Engineer: What is the target, and where is its site?

Analyst: It is TsaE, a bacterial protein involved in making the tRNA modification threonylcarbamoyladenosine. The site is mostly loops, bordered by strand and helix residues. Every structure and outcome here is a prediction, with no measured affinity behind it.

Engineer: The target sequence is MTKLEINSAEDMQKLGASLAKTAKPHDLLLLNGDLGAGKTTMTQGLGRELGIHRPVKSPTFTIVREYREAKMPLFHMDFYRLENDDLSSIDLEGYLAEPGLVVIEWPQLVMNDLPDEFLQLTITRVDDSWDSTKRVVEFNAHGKRNKEWVKDALAEYNR

The starting minibinder is QKLSKREVRRRLIAFVALARAFKDFLMDDDDDVVVGGDENRRERIARFLEELLEREAEVRELLKNNPEEAEHFAKKYRRQVV

Folding the sequences together gives this model.
């Protein structure tokens, strides 16, 4: 179990970029954290590294956003307010089968529909200050590939 | 019901994050929505508006009952959330 302290929005974007640089097709990234914890900030850095020129926006309302113009296709999902009829309209298996990177925010309702291997990040605030940009990111890697992904991403982040 | 300053702050920050996500959706001309057609979009907007209204009522009550946190919130988020 690996933890990383992030001190600023810029460092959170740097972590996102490091994950993108070391990602491979079919990688699955799960993001846990409260609203405002930094999931979108990380995903913005990730998207920029993949060559997405438009701002990566929170998919909380859209549920799924596709960025096929990226160097590797990015499928960005948010299940914060997912309902059963929305789920039946989403071809999650299809996205997972495509060569690309799947990023899911708020994955709790779909955990039983996911493969056994993924990388899960949990972002929590360090302190209660209004001005604090400090976060702890906890890495929970499931499977050999994802343990290697964490190692490679952290090496890239620390370069 | 008395909430801690930490919980008050958490709820206020969460409200701003949700409002920003909704604004991003409303301002987005390039809609990559996979789920449903225009009827489903309107229904999702209505559901998000209902959540925002419930949270706005909570935020108003929190600000009223926590003037020190309200001052910090106003200073941090001078520009309107919506």
């Amino acid at each position: 179990m690996t933890k990383l302290e992030i001190n600023s929005a810029e460092d959170m974007q740097k972590l996102g970029a490091s994950l993108a640089k070391t990602a491979k097709p079919h990688d699955l990234l799960l993001l846990n954290g409260d609203l405002g914890a930094g999931k979108t900030t990380m995903t913005q850095g990730l998207g920029r590294e993949l060559g997405i020129h438009r701002p990566v926006k929170s998919p909380t309302f859209t549920i799924v956003r596709e960025y096929r113009e990226a160097k590797m296709p990015l499928f960005h999902m948010d299940f914060y307010r997912l309902e059963n009829d929305d789920l039946s309209s989403i071809d999650l298996e299809g996205y997972l089968a495509e060569p690309g990177l799947v990023v899911i925010e708020w994955p709790q309702l779909v955990m039983n529909d996911l493969p056994d291997e993924f990388l899960q990040l949990t972002i929590t605030r360090v302190d209660d200050s209004w001005d604090s940009t400090k976060r702890v990111v906890e890495f929970n890697a499931h499977g050999k590939r994802n343990k290697e992904w964490v190692k490679d991403a952290l090496a890239e982040y620390n370069r | 019901q008395k909430l801690s300053k930490r919980e008050v702050r958490r709820r206020l920050i969460a409200f701003v994050a949700l409002a920003r996500a909704f604004k991003d959706f409303l301002m987005d001309d390039d809609d990559d929505v996979v789920v449903g057609g225009d009827e489903n979009r309107r229904e999702r907007i209505a559901r998000f508006l209902e959540e925002l209204l419930e949270r706005e009522a909570e935020v108003r009550e929190l600000l009223k009952n926590n003037p020190e946190e309200a001052e910090h919130f106003a200073k941090k988020y001078r520009r309107q959330v919506v």

The first trial combines p.Val35Trp in a binder loop with p.Arg55Leu in helix 2. How does it fare?

Analyst: It comes out behind in the prediction. Neither it nor the start docks convincingly, so contacts cannot say why. The start remains the working design.

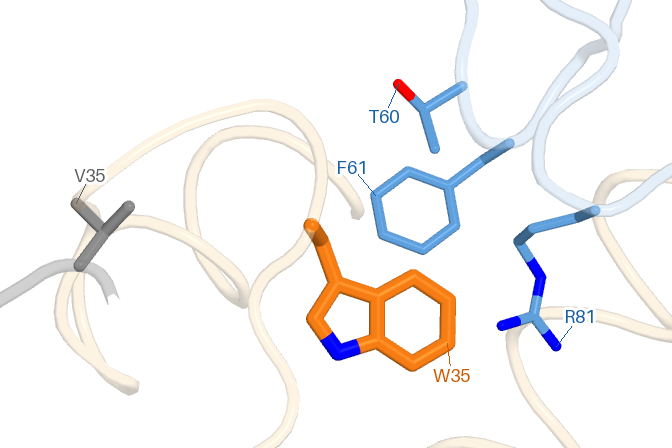
The binder's p.Val35Trp with target Thr60, Phe61 and Arg81, the old binder laid onto the new pose; close-ups show old side chains gray, new ones orange and target residues blue. The close-ups each come from a single predicted structure, whose polar contacts are dashed; the text counts only contacts that most of the models share.

Engineer: What about p.Asp24Thr in helix 1 with p.Glu51Asp in helix 2?

Analyst: The pair comes out about level and is not kept. Removing one acid and shortening another leaves the pose uncertain.

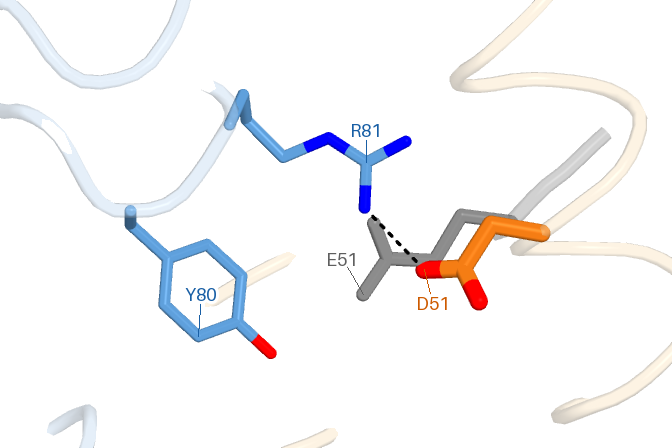
The binder's p.Glu51Asp with target Tyr80 and Arg81.

Engineer: And p.Ala17Lys, in helix 1?

Analyst: That falls behind. A long, charged side chain replaces a methyl group, but there is no reliable interface to interpret.

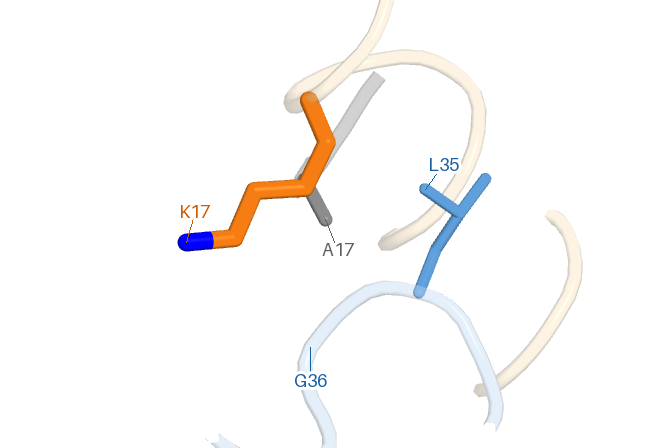
The binder's p.Ala17Lys with target Leu35 and Gly36.

Engineer: Next come p.Arg9Tyr, p.Ala17His and p.Phe25Ile in helix 1, with p.Val34His in a loop.

Analyst: Together they come out behind. The placement stays unresolved, and no single replacement can be blamed.

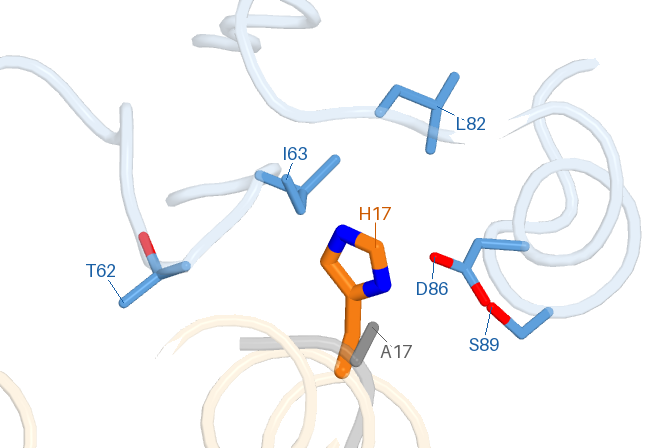
The binder's p.Ala17His with target Thr62, Ile63, Leu82, Asp86 and Ser89, the old binder laid onto the new pose.

Engineer: How about p.Ala14Leu in helix 1, p.Asp28Asn in a loop, p.Glu51Lys in helix 2 and p.Lys76Arg in helix 3?

Analyst: The prediction puts them behind. The binder becomes more positive, but without a trustworthy pose the cause is unknown.

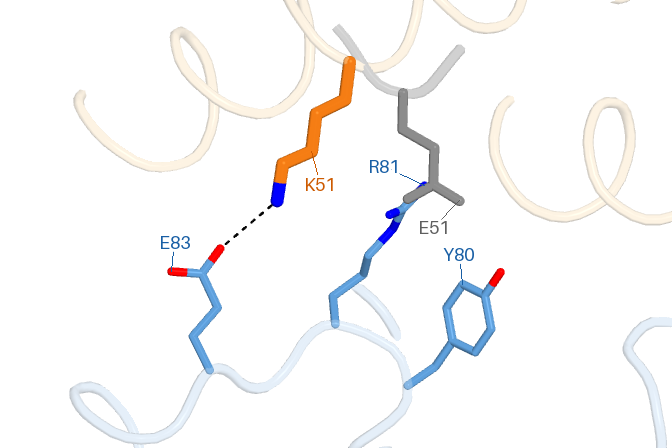
The binder's p.Glu51Lys with target Tyr80, Arg81 and Glu83.

Engineer: Does p.Phe25Trp in helix 1 change anything?

Analyst: It comes out roughly even. The larger ring does not settle the docking, and Phe25 stays.

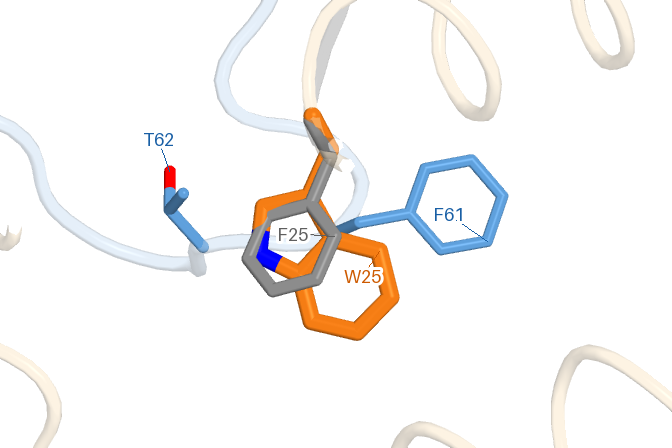
The binder's p.Phe25Trp with target Phe61 and Thr62.

Engineer: Take p.Leu12Glu in helix 1, p.Asp32Tyr in a loop, p.Ile45Leu in helix 2 and p.Glu69Leu in helix 3.

Analyst: This set ends up behind, again with no dependable contacts to explain it. The start is still the working design.

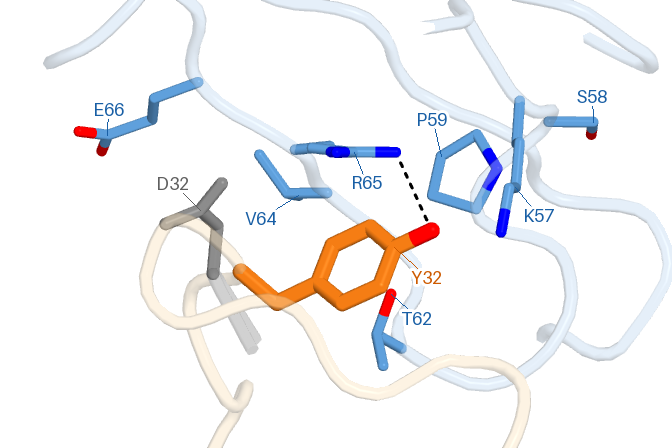
The binder's p.Asp32Tyr with target Lys57, Ser58, Pro59, Thr62, Val64, Arg65 and Glu66.

Engineer: What does p.Phe22Tyr do in helix 1?

Analyst: It comes out ahead and becomes the working design. A confident pose appears, with the binder's Tyr22 against the target's Phe61. The replacement keeps an aromatic ring and adds a hydroxyl, which may suit a partly exposed position, though the packing alone does not explain the gain.

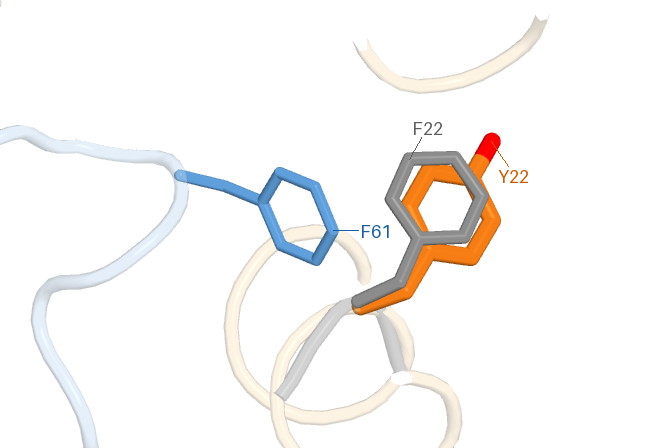
The binder's p.Phe22Tyr with target Phe61.

Engineer: Now p.Ile13Arg and p.Ala21Asp in helix 1, p.Glu51Phe in helix 2 and p.Lys76His in helix 3?

Analyst: The group comes out ahead, and all four are carried forward. The binder's Arg13 keeps isoleucine's contact with target Trp130 and adds a hydrogen bond to the backbone of target Asp128, although it also rests against the like-charged target Arg125. Binder Asp21 touches target Phe61, as alanine does, and adds hydrogen bonds to target Ser58 and Thr60.

Binder Phe51 still lies on target Tyr80 and Arg81, but gives up glutamate's hydrogen bond to the first and salt bridge to the second. Binder His76 retains lysine's packing on Trp130 and gains a hydrogen bond to target Asp131.

Elsewhere, binder Arg10 and Leu18 pick up target Asp34 and Tyr80 respectively, while binder Arg44 leaves target Ile63 and binder Arg55 loses its hydrogen bond to Tyr80. The new contacts plausibly outweigh the losses, but no one replacement can take the credit.

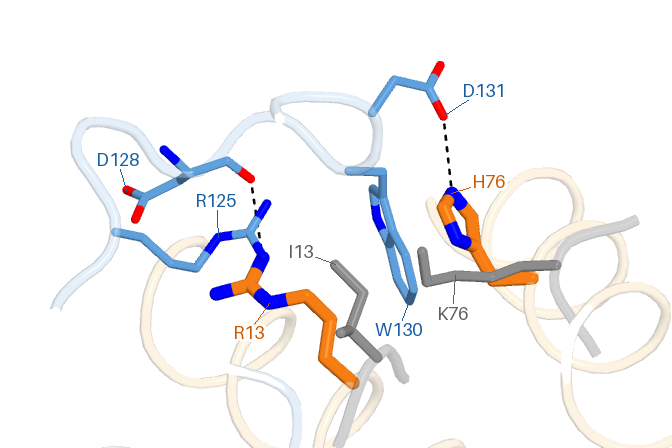
The binder's p.Ile13Arg and p.Lys76His with target Arg125, Asp128, Trp130 and Asp131.

Engineer: Where does p.Glu69Trp in helix 3 land?

Analyst: Behind the working design, so it is dropped. The binder's Glu69 hydrogen-bonds to the target's Trp130, whereas tryptophan only presses against it. Binder Asp21 gains packing on target Ser58, but the lost polar bond appears to matter more.

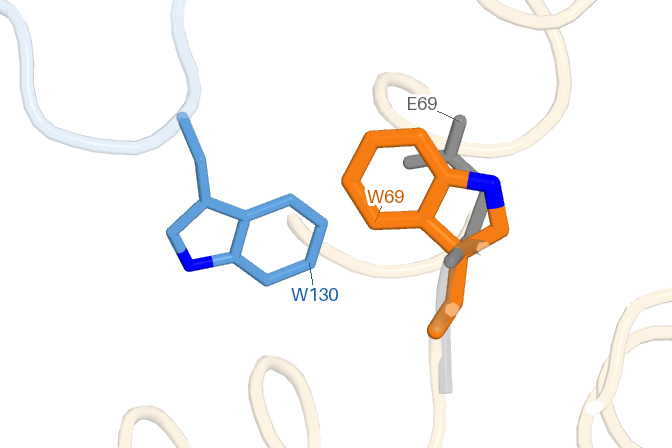
The binder's p.Glu69Trp with target Trp130.

Engineer: And p.Leu18Glu in helix 1?

Analyst: It comes out far behind, and Leu18 stays. That binder leucine nestles among target Leu35, Phe61 and Tyr80; with glutamate, the pose is no longer credible. Burying a charge among these largely nonpolar side chains is probably too costly.

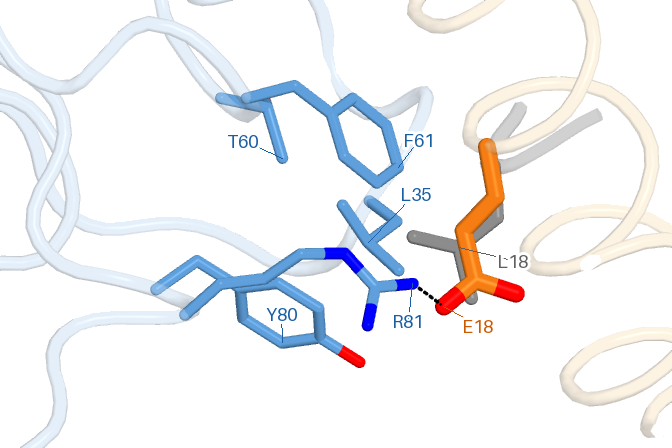
The binder's p.Leu18Glu with target Leu35, Thr60, Phe61, Tyr80 and Arg81.

Engineer: What happens with p.Phe51Ile in helix 2?

Analyst: The prediction leaves it far behind, and it is discarded. The binder's Phe51 spans target Tyr80 and Arg81, but isoleucine reaches only Arg81. Binder Arg55 also ends up near that arginine, an unfavorable pairing. Since both glutamate and phenylalanine touch Tyr80, reach may count for more here than hydrophobicity alone.

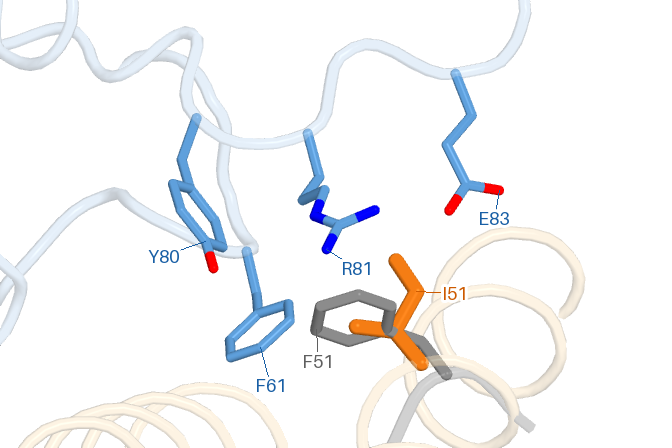
The binder's p.Phe51Ile with target Phe61, Tyr80, Arg81 and Glu83.

Engineer: How does p.Ala17Val in helix 1 compare?

Analyst: It comes out ahead and joins the working design. Both alanine and valine touch target Leu35, and binder Leu18 loses contact with target Phe61, so the contacts offer no clear explanation. Valine may fit Leu35 more snugly. A preference for compact nonpolar residues would also fit the earlier lysine and histidine trials, though those lack reliable poses and histidine is not tested alone.

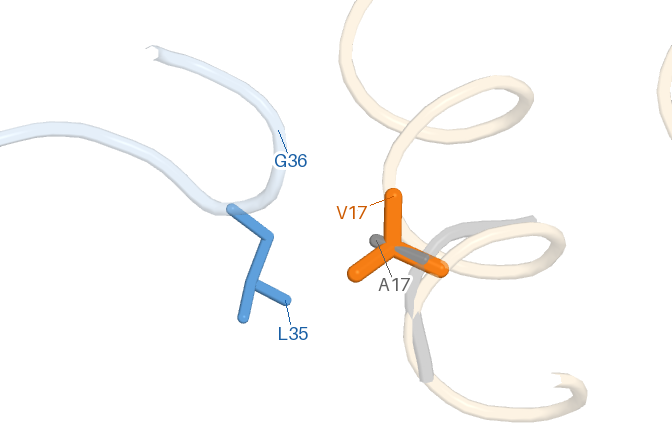
The binder's p.Ala17Val with target Leu35 and Gly36.

Engineer: Consider p.Arg6Glu, p.Arg13Tyr and p.Ala14Gly in helix 1, plus p.Val35Gly in a loop.

Analyst: They come out far behind, and none is kept. In the working design, binder Arg6 touches target Asp128, and binder Arg13 engages target Arg125, Asp128 and Trp130. Binder Ala14 meets target Leu35, while binder Val35 lies on target Ser89 and Ile90. After the replacements, the docking becomes unreliable. Glutamate could repel Asp128, tyrosine may miss the backbone hydrogen bond, and glycines remove packing and can loosen the fold, but these effects cannot be separated.

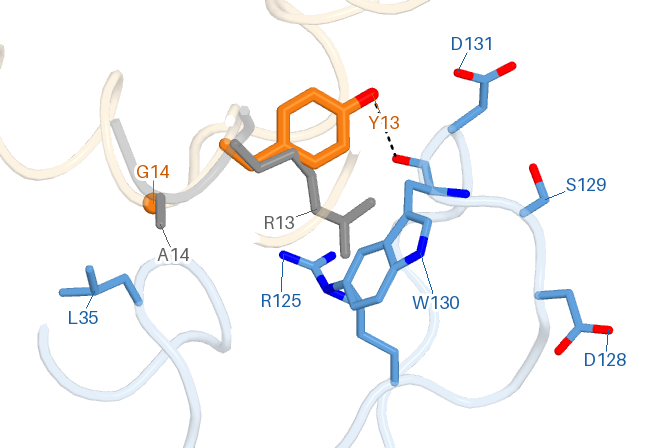
The binder's p.Arg13Tyr and p.Ala14Gly with target Leu35, Arg125, Asp128, Ser129, Trp130 and Asp131.

Engineer: What of p.Phe48Asn in helix 2 with p.Val82Leu at the C terminus?

Analyst: This pair comes out ahead, and both are kept. The binder's Phe48 packs against target Phe61 and Arg81; asparagine holds on to Phe61 and hydrogen-bonds to Arg81. Binder position 82 makes no lasting target contact either way.

Binder Arg9 gains a salt bridge to target Asp128, and binder Leu18 regains Phe61. However, binder Asp21 loses target Thr60, and binder Arg47 approaches the like-charged Arg81. Asn48 seems the likelier contributor, but it is not tested alone.

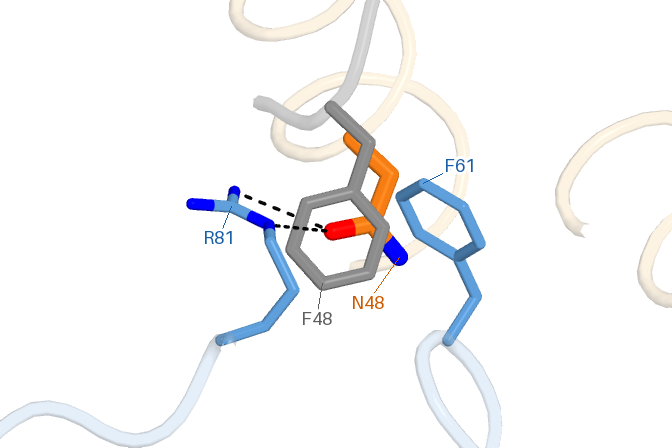
The binder's p.Phe48Asn with target Phe61 and Arg81.

Engineer: Which design is best overall?

Analyst: That last one, which comes out far ahead of the start with a confidently predicted interface. Its sequence is QKLSKREVRRRLRAFVVLARDYKDFLMDDDDDVVVGGDENRRERIARNLEFLLEREAEVRELLKNNPEEAEHFAKHYRRQVL

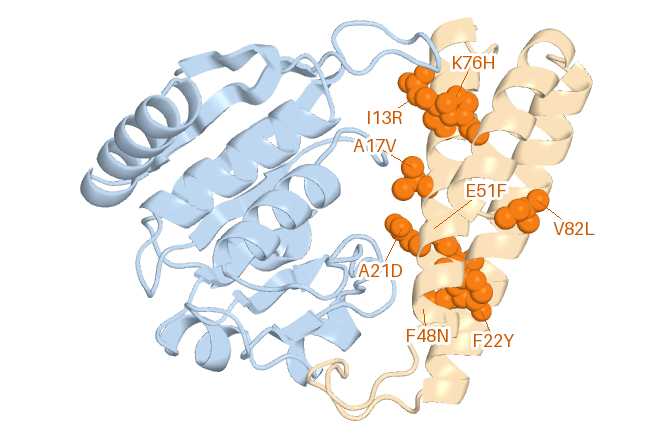
The final complex, with the target pale blue, the binder pale orange and side chains that differ from the start as orange spheres.

Engineer: So what does this target want from a binder?

Analyst: The predictions favor nonpolar and aromatic cover for target Leu35, Phe61 and Tyr80. Binder Leu18 touches all three, with Ala14 and Val17 on Leu35, Tyr22 and Phe25 on Phe61, and Phe51 reaching Phe61, Tyr80 and Arg81.

Around target Trp130, they favor packing combined with polar bonds. Binder Arg9, Leu12, Arg13, His72, Phe73 and His76 enclose the ring, Glu69 hydrogen-bonds to it, and Arg9, Arg13 and His76 also engage target Asp128 or Asp131.

Complementary polar groups line the modelled rim, though none is tested alone. Binder Asp21 bonds to target Ser58, and binder Asn48 to target Arg81. Binder Asp24 pairs with target Lys57, binder Asp28 with target Arg65, and binder Asp30 and Asp32 with target Arg54. Binder Arg10 and Arg47 pair with target Asp34 and Asp86 respectively.

On the binder, the predictions argue against an acid at 18, a short branched residue at 51, trading the hydrogen bond at 69 for bulk and, more tentatively, a long charged side chain at 17.